Target, a VOC family protein from Actinomycetota: MGVHHIALATADLDRTDSFYTEAMGFELVKCVTALTPEGGWAKHVFYRNPDITEGAPGMIAFWDLHGDYPVPTNGMSRSVGLPEWVNHLAFHATSAEDLQRRRSRWTDLGLEVFEINHGFCRSVYTHDPNGTLVEWCCDLRELDDDDRIEALKAISDPAPALEEPPSDVQHFPADPTRQPEWALHPD

Starting design, a 90-residue minibinder: MKITLEQLENALLQLGASGGIDPFEVAPIIRTVVKPGKASEEAIREVRRAAIALLEERRRAFEEATPGLPEDSKAKYRELFEIALKALRQ

Folding the sequences together gives this model.
Amino acid sequence: MGVHHIALATADLDRTDSFYTEAMGFELVKCVTALTPEGGWAKHVFYRNPDITEGAPGMIAFWDLHGDYPVPTNGMSRSVGLPEWVNHLAFHATSAEDLQRRRSRWTDLGLEVFEINHGFCRSVYTHDPNGTLVEWCCDLRELDDDDRIEALKAISDPAPALEEPPSDVQHFPADPTRQPEWALHPD
Amino acid sequence: MKITLEQLENALLQLGASGGIDPFEVAPIIRTVVKPGKASEEAIREVRRAAIALLEERRRAFEEATPGLPEDSKAKYRELFEIALKALRQ
């Protein structure tokens, strides 16, 4: 299944552009400029992972709104009253080696990173400048019929057994001395 | 028996990865209590005290949110909360 794009708001287009190009390695591939029906105007930017050359690679997009708009709240989760970790974007890492490269790119930039082995997949996490949790995720095994059977059972179960916490969790602390200016938060 | 800082770190990370606590509340505890660097003793004590309060609240919230869930599936979470709290209180 291919998602053509996801579009979110940003309060800081310059920092967002830097994160998605420098930290994610994406390309800016389109910027639409238009009037908005509320009497303002906007930039609508689109980014794509150039390393995905087959299939439907999808894009992440942002609205930079100008006019009488509330300032966008932080991230996909806090904007709807949920904790920061709930709503997130997981981008496909094509292999364990690719995941390691993506992690290293983030840690070289001094970004705070968590790495978790979820069993069926391995993930690395950081935040974008909008406060949205972003992830690279690599499959460790294929999902099978047993996974589907358990999912069908669990979705209907009002009191399911909790999975055990992952035991393989790594933390890479932020290093502000390595961070470019766009990664530093104004205090 | 003494709980090591490595055991504290692992318990905090596992709780963060599983929703026992917010993973982004884990990082400040690790930065100041587990790997304090040049943090002052006062700063370490302050973060330690705040971490104890946070973990006590999150343990209570976990129990309040899961009263009908199978008890055996909660055992590892309880163990991790206890390890972390015991280490912080040492």
């Amino acid at each position: 299944m291919g998602v053509h794009h996801i579009a979110l708001a940003t309060a800081d287009l310059d920092r967002t552009d830097s994160f998605y190009t420098e930290a994610m390695g994406f390309e800016l591939v389109k910027c639409v400029t238009a009037l908005t029906p509320e009497g303002g105007w906007a930039k609508h930017v689109f980014y794509r992972n150039p390393d995905i050359t087959e299939g439907a690679p999808g894009m992440i997009a942002f609205w930079d709104l100008h006019g009488d708009y509330p300032v966008p709240t932080n991230g996909m989760s806090r904007s709807v009253g949920l904790p920061e970790w709930v709503n997130h974007l997981a981008f496909h890492a094509t292999s364990a080696e690719d995941l390691q490269r993506r992690r290293s790119r983030w840690t070289d930039l001094g970004l705070e990173v968590f790495e978790i082995n979820h069993g069926f997949c391995r993930s690395v996490y950081t935040h974008d400048p909008n406060g949205t949790l972003v992830e690279w995720c690599c499959d460790l095994r294929e999902l099978d019929d047993d996974d589907r059977i358990e999912a069908l059972k669990a979705i209907s179960d009002p009191a399911p057994a909790l999975e055990e916490p992952p035991s393989d969790v790594q933390h890479f602390p932020a290093d502000p001395t390595r961070q470019p200016e766009w990664a530093l938060h104004p205090d | 028996m003494k709980i090591t800082l490595e055991q504290l770190e692992n318990a905090l990370l596992q709780l963060g990865a599983s929703g026992g606590i917010d993973p982004f509340e884990v990082a400040p505890i690790i930065r100041t209590v587990v790997k304090p660097g040049k943090a002052s003793e006062e700063a370490i004590r302050e973060v330690r005290r705040a971490a104890i309060a946070l973990l006590e609240e999150r343990r209570r919230a976990f129990e309040e949110a899961t009263p009908g869930l199978p008890e055996d599936s909660k055992a590892k979470y309880r163990e991790l909360f206890e390890i972390a709290l015991k280490a912080l209180r040492q």

Every structure and outcome here is a computed prediction, not a laboratory measurement.

## Variant 1: Y77L + L80Y

In binder helix 4, Y77 lies against target L162 and P165 and hydrogen-bonds to the backbone of target E163, while L80 also meets P165. The interaction made by Y77L + L80Y is predicted to be far weaker than that of the reference, the best design so far.

The variant cannot be placed reliably on the target. Leucine has no side-chain group for hydrogen bonding, and tyrosine may crowd position 80.

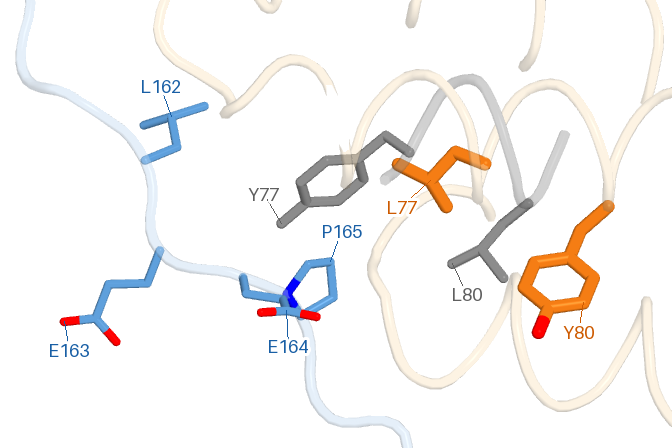
Y77L + L80Y beside target L162, E163, E164 and P165, with old side chains gray, new ones orange and target residues blue. Here and below, any dashes link polar atoms that lie close in one sampled model; the text follows the consensus of the predictions, so the two can differ.

## Variant 2: A65G + D72E

Neither A65 in binder helix 3 nor D72 in helix 4 keeps a consistent contact with the target. With A65G + D72E, affinity will probably stay put.

The new residues also stay clear, which likely explains their tolerance. Elsewhere, binder F24 gains target W85 and binder F62 loses target L162. The reference is unchanged.

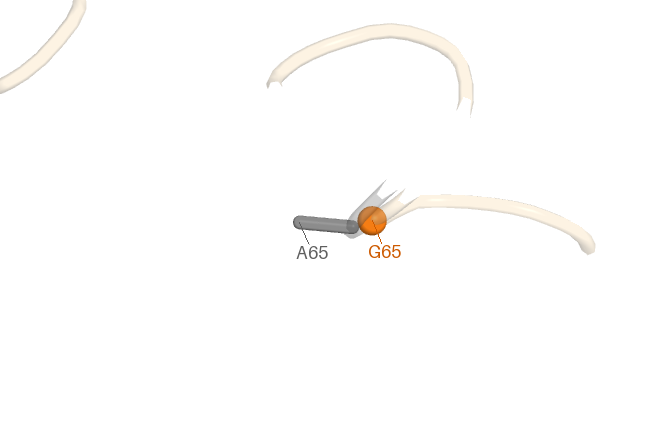
A65G, with no target residue near enough to draw.

## Variant 3: P70G + K76I

Binder P70, in the loop before helix 4, rests on target P160 and A161, and binder K76 rests on target P165. All told, P70G + K76I is predicted to bind much more weakly.

No dependable binding position emerges. Glycine removes the proline ring and may loosen the loop, while β-branched isoleucine may fit poorly in place of flexible lysine.

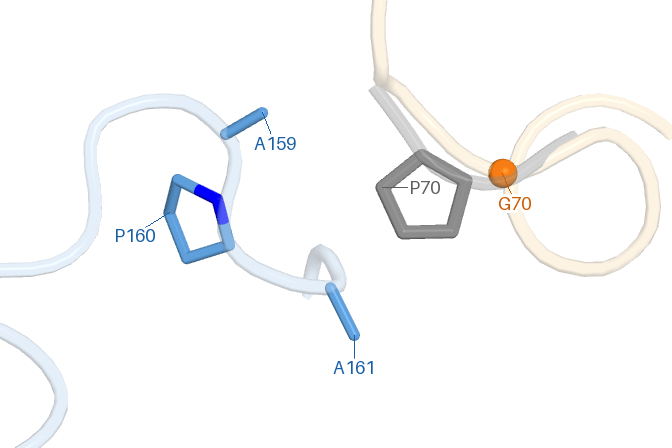
P70G beside target A159, P160 and A161.

## Variant 4: A17R + F24Y + L69Y

A17 in binder helix 1 sits against target I116, P166 and V169. Binder F24 in helix 2 meets target F114, H127 and L133, and binder loop residue L69 meets target A159 and L162. The modelled interaction of A17R + F24Y + L69Y is far weaker than the reference's.

The model cannot settle on a complex. Each substitution adds bulk and a polar group to a largely nonpolar contact, so any could be responsible.

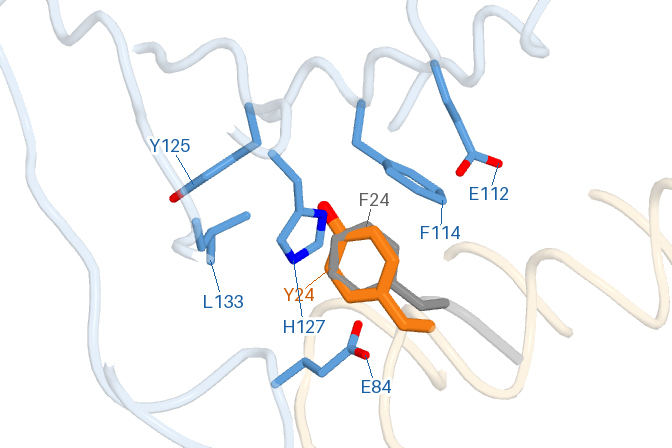
F24Y among target E84, E112, F114, Y125, H127 and L133.

## Variant 5: P70M + K76W + L80V

Binder P70 covers target P160 and A161, while binder K76 and L80 share target P165. With P70M + K76W + L80V, affinity will probably fall sharply.

The binder's placement is too uncertain to read contacts from. Losing the loop's rigid proline and reshaping the surface that receives target P165 are both plausible causes.

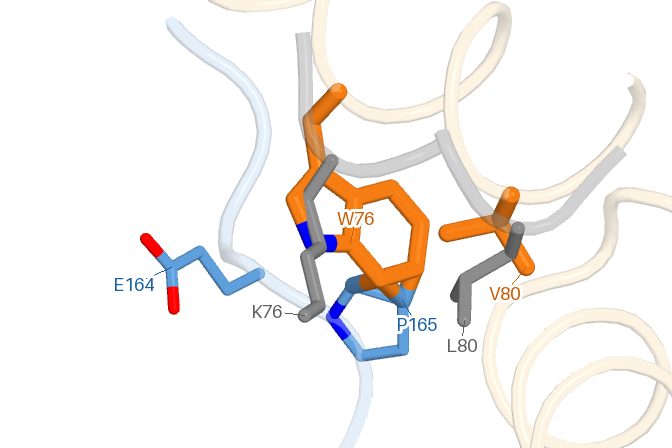
K76W + L80V beside target E164 and P165.

## Variant 6: S73L + K74W

S73 in binder helix 4 touches target A161 and L162 and hydrogen-bonds to the L162 backbone. Binder K74 only grazes that leucine. Overall, S73L + K74W is expected to bind far more weakly.

No trustworthy arrangement is found. A small serine can let the target backbone come close, whereas leucine takes more room and lacks the hydroxyl. The tryptophan may add to the crowding.

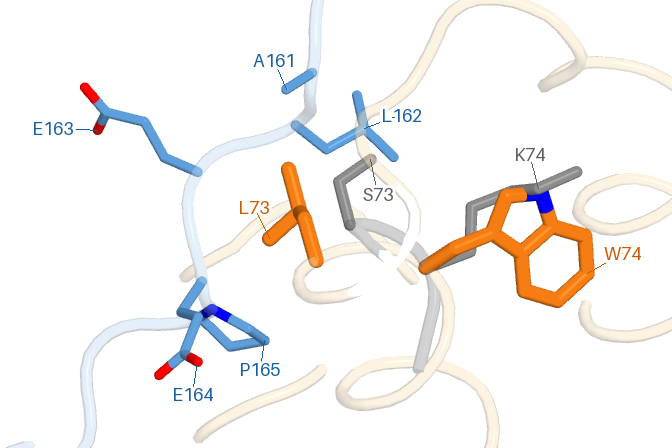
S73L + K74W laid onto the earlier design's pose, beside target A161, L162, E163, E164 and P165.

## Variant 7: Q7E + P23L

Q7 in binder helix 1 has no regular target partner, and P23 in helix 2 touches target W85. The interaction made by Q7E + P23L gains predicted strength, and this variant becomes the reference.

Binder L23 now lies against target F114, while E7 stays off the interface. Leucine on an aromatic ring is a favorable nonpolar pairing and the likelier cause, although the two substitutions are not tested apart.

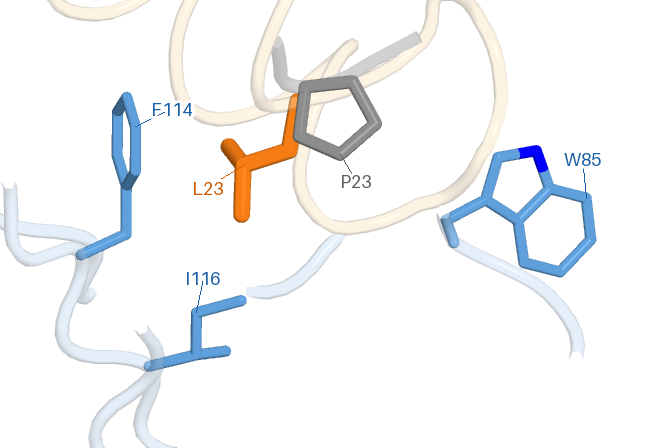
P23L beside target W85, F114 and I116.

## Variant 8: L23N + A27T + K74R

Binder L23 and A27 both rest on target F114, and binder K74 brushes target L162. With L23N + A27T + K74R, affinity is expected to drop steeply.

Binder N23 still reaches F114, but T27 contacts and hydrogen-bonds to target E112 instead. Binder R74 remains marginal, and F62 loses target L162. A new hydrogen bond seems poor compensation for less nonpolar cover over F114.

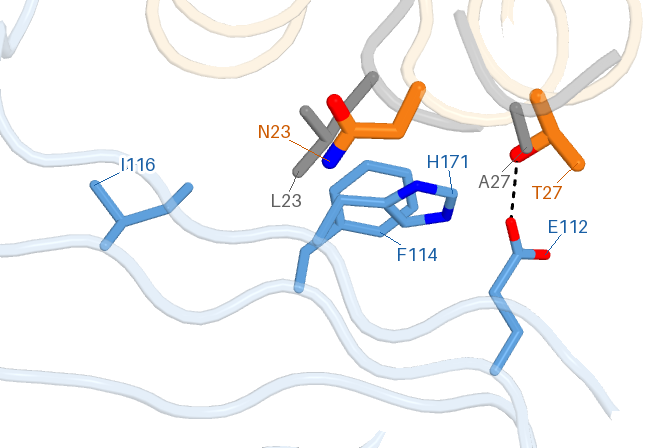
L23N + A27T beside target E112, F114, I116 and H171.

## Variant 9: R31A + F62A + L69M

R31 in binder helix 2 forms a salt bridge with target E112. Binder F62 in helix 3 touches target L162, and binder L69 touches both A159 and L162. On balance, R31A + F62A + L69M is predicted to bind about as well as the reference, which stays.

Both alanines lose contact. Binder M69 keeps the leucine's partners and adds target P160, while binder P70 loses P160 and I30 loses target H171. The salt bridge and phenylalanine appear dispensable, unless methionine offsets their loss.

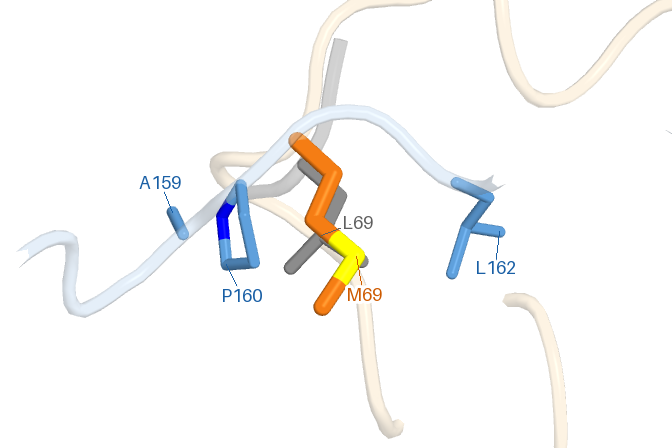
L69M beside target A159, P160 and L162.

## Variant 10: P70V + Y77W + L80I

Binder P70 meets target P160 and A161. Binder Y77 spans target L162 and P165 and bonds to the E163 backbone, with binder L80 also on P165. The computed interaction of P70V + Y77W + L80I loses a great deal of strength.

Binder W77 keeps the hydrogen bond and P165 but loses L162, V70 retains only A161, and I80 stays on P165. Binder Q14 gains a hydrogen bond to the target P166 backbone, and L69 gains target P160. The result suggests that close fit matters here, beyond keeping hydrogen bonds.

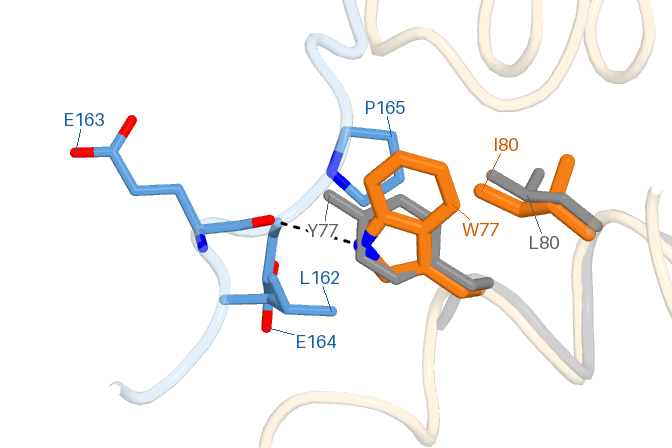
Y77W + L80I beside target L162, E163, E164 and P165.

## Variant 11: G19H + V47A + L69N

G19, in the loop after binder helix 1, and V47, in helix 3, make no lasting target contact. Binder L69 lies on target A159 and L162. With G19H + V47A + L69N, affinity will probably increase, and this variant becomes the reference.

Binder H19 reaches target W85, while A47 stays away. Binder N69 preserves the leucine's contacts and adds a hydrogen bond to the target P160 backbone. Either addition could help: histidine offers a ring to tryptophan, and asparagine's amide suits an exposed backbone carbonyl.

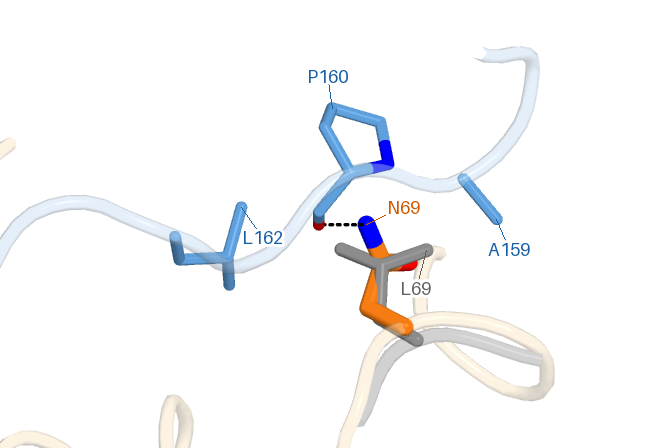
L69N beside target A159, P160 and L162.

## Variant 12: H19L + N69D + Y77R

Binder H19 touches target W85. Binder N69 and Y77 bond to the target backbone at P160 and E163, respectively, and both touch L162. All told, H19L + N69D + Y77R is predicted to bind much more weakly.

Binder L19 keeps W85, but D69 loses target A159 and the P160 bond, as expected of a side chain that cannot donate one. Binder R77, like tryptophan earlier, keeps the E163 bond and P165 but loses L162. Binder P70 and S73 also lose target P160 and A161, respectively, suggesting a looser hold on this loop, although L23 gains target I116.

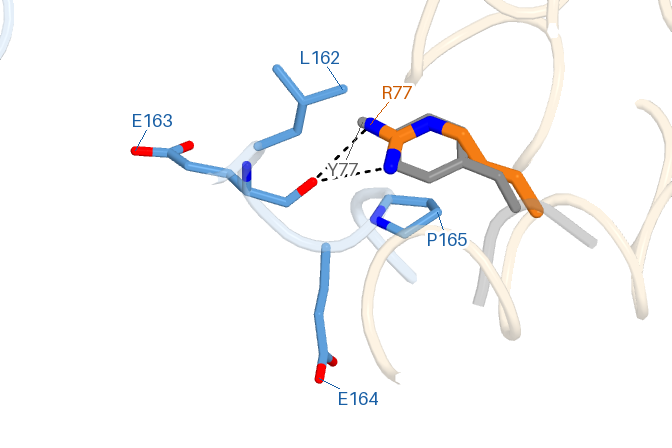
Y77R beside target L162, E163, E164 and P165.

## Variant 13: A17S + F24D

Binder A17 nestles against target I116, P166 and V169, and binder F24 here meets target W85, H127 and L133. The interaction made by A17S + F24D is predicted to weaken greatly.

Binder S17 keeps the same neighbors but brings a hydroxyl among nonpolar groups. Binder D24 gives up the ring's contacts, forming a salt bridge with target R78 while approaching the like charge of target E84. Binder A27 also loses target F114. Losing the aromatic ring is probably the larger cost.

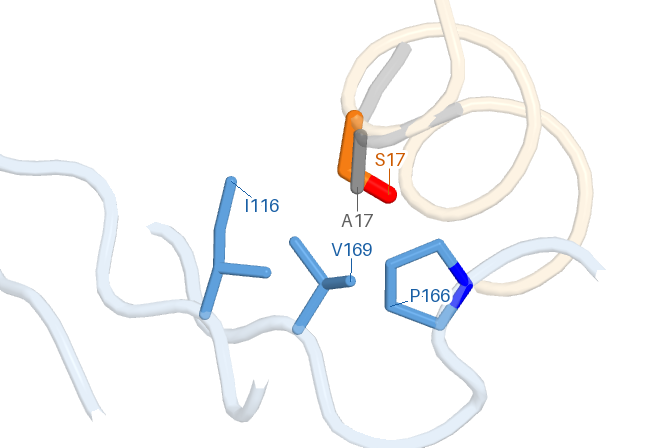
A17S beside target I116, P166 and V169.

## Variant 14: M1K + G20A + E82D

M1 at the binder's N-terminus, G20 in the loop after helix 1 and E82 in helix 4 all lack a stable target contact. With M1K + G20A + E82D, affinity is expected to rise, making this variant the reference.

None of the new residues engages the target either, so the contacts do not explain the gain.

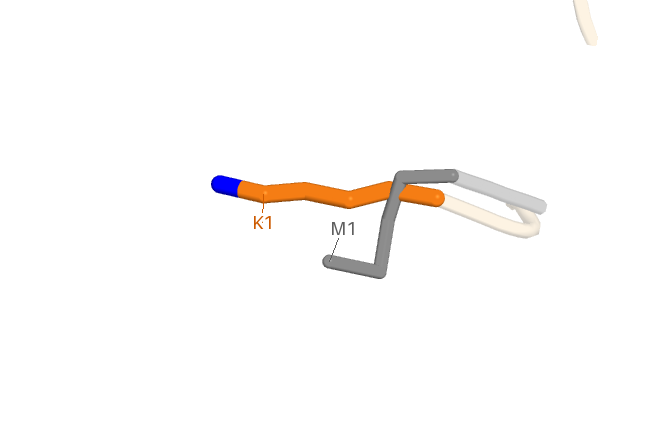
M1K, with no target residue within drawing range.

## Variant 15: Q14R + A17V + K76A

In binder helix 1, Q14 touches target S167, and A17 touches target I116, P166 and V169. Binder K76 now lies along target E164 and P165. Overall, Q14R + A17V + K76A is predicted to bind more weakly.

Binder R14 keeps S167, adds P166 and hydrogen-bonds to the target backbone at P165 and P166. Binder V17 keeps its neighbors, while A76 loses target E164. Crowding by valine, or the removal of lysine from beside a glutamate, may outweigh the new bonds.

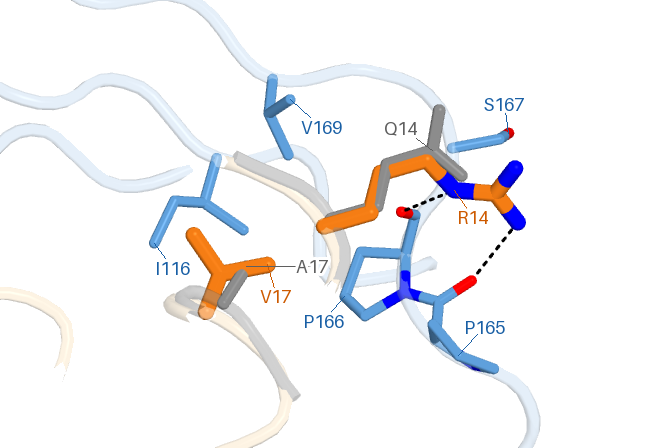
Q14R + A17V beside target I116, P165, P166, S167 and V169.

## Variant 16: H19F + I30V + N69H

Binder H19 rests on target W85, and I30 in binder helix 2 skims target H171. Binder N69 meets target A159 and L162 and bonds to the P160 backbone. The modelled interaction of H19F + I30V + N69H loses strength against the reference.

Binder F19 keeps W85, and V30 settles against H171. Binder H69 retains A159 and the hydrogen bond but trades L162 for contact with P160. Binder F24 also loses a contact with target E84. Less cover on L162 may contribute, but the changes cannot be separated.

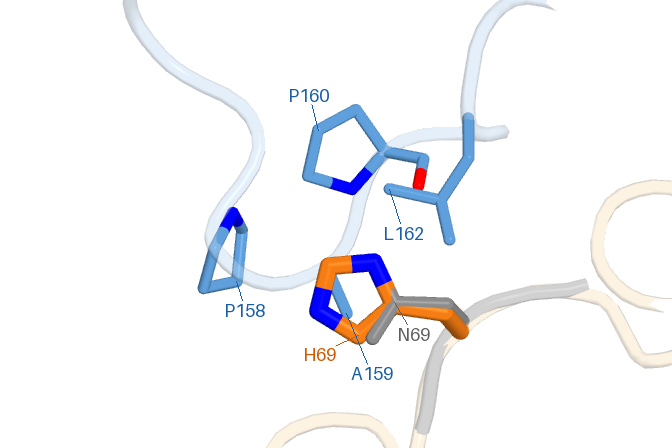
N69H beside target P158, A159, P160 and L162.

## Variant 17: R31K + T66W + P70K

Binder R31 pairs with target E112, binder loop residue T66 just reaches target L162, and binder P70 lies on target P160 and A161. With R31K + T66W + P70K, affinity will probably decrease.

Binder K31 loses the salt bridge, a loss tolerated in variant 9. Binder K70 keeps A161, forms a salt bridge with target D157 and bonds to the A159 backbone. Binder W66 meets L162, P67 gains A159 and L162, and L13 gains target Q170. However, binder F62 loses L162, and N69 loses A159 and its P160 bond. The loop seems to adopt a less favorable fit.

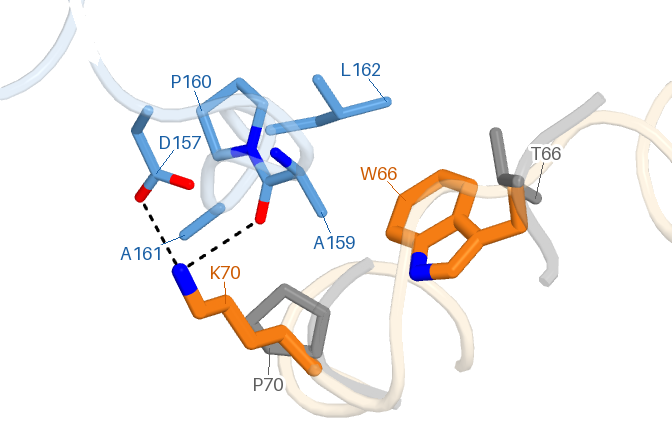
T66W + P70K beside target D157, A159, P160, A161 and L162.

## Variant 18: G68W + P70F + S73W

Binder loop residue G68 grazes target A159, and P70 meets target P160 and A161. Binder S73 touches target A161 and L162 and bonds to the L162 backbone. All told, G68W + P70F + S73W is expected to bind far more weakly.

Binder W68 gains a fuller contact with A159, but F70 hardly reaches A161, and W73 keeps only A161. Binder N69 loses A159 and its P160 bond, and F24 loses target E84. The large rings probably hold the target backbone away from its hydrogen-bond partners.

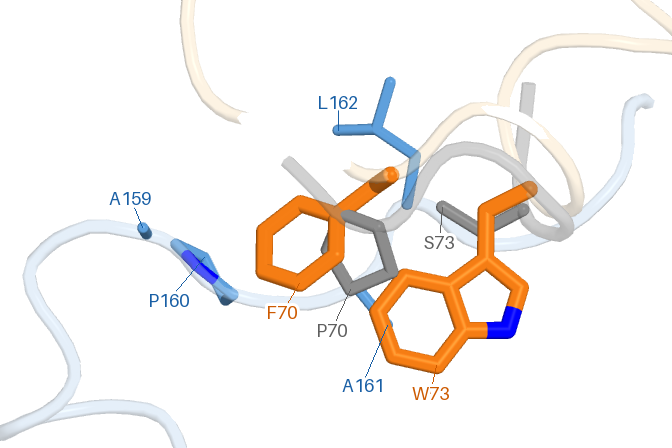
P70F + S73W beside target A159, P160, A161 and L162.

## The resulting design

The best design overall is variant 14: KKITLEELENALLQLGASHAIDLFEVAPIIRTVVKPGKASEEAIREARRAAIALLEERRRAFEEATPGNPEDSKAKYRELFDIALKALRQ

It carries M1K + Q7E + G19H + G20A + P23L + V47A + L69N + E82D, accumulated from variants 7, 11 and 14. It is predicted to bind far more strongly than the starting design, and its interface is modelled with confidence.

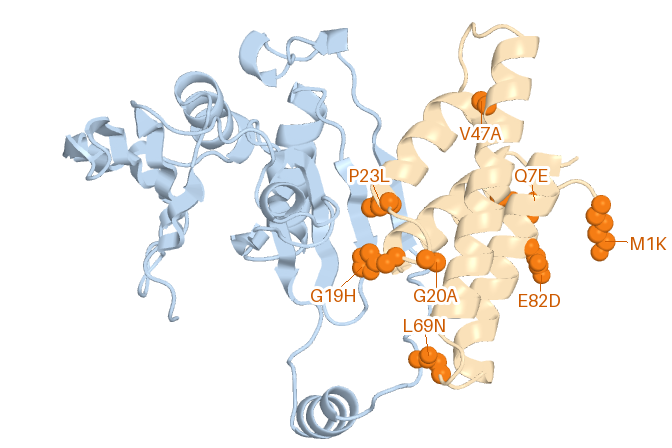
The final complex, with the target pale blue, the binder pale orange and side chains that differ from the start as orange spheres.

## What the target favors

Most substitutions come in groups, so preferences at single positions remain inferences.

Around target F114, I116, L133 and V169, the predictions favor nonpolar side chains: binder L13, a small alanine at 17, leucine at 23, phenylalanine at 24 and alanine at 27. Binder H19 adds a ring against nearby target W85. Variants with polar replacements at 17, 23, 24 or 27 all fare much worse.

Along the target loop from A159 to P165, the predictions favor a close fit combined with hydrogen bonds to the backbone. Binder N69, S73 and Y77 bond to target P160, L162 and E163, respectively, and all touch L162. Binder P70 covers target P160 and A161, while K76 and L80 lie against P165. Every variant that alters position 70, 73, 76, 77 or 80 is predicted to bind more weakly.

The predictions thus argue against bulk at binder position 73, replacing the proline at 70, and acidic side chains at 24 or 69. Binder R31 and F62 appear less essential, and new salt bridges or hydrogen bonds do not seem worth the loss of an existing close fit.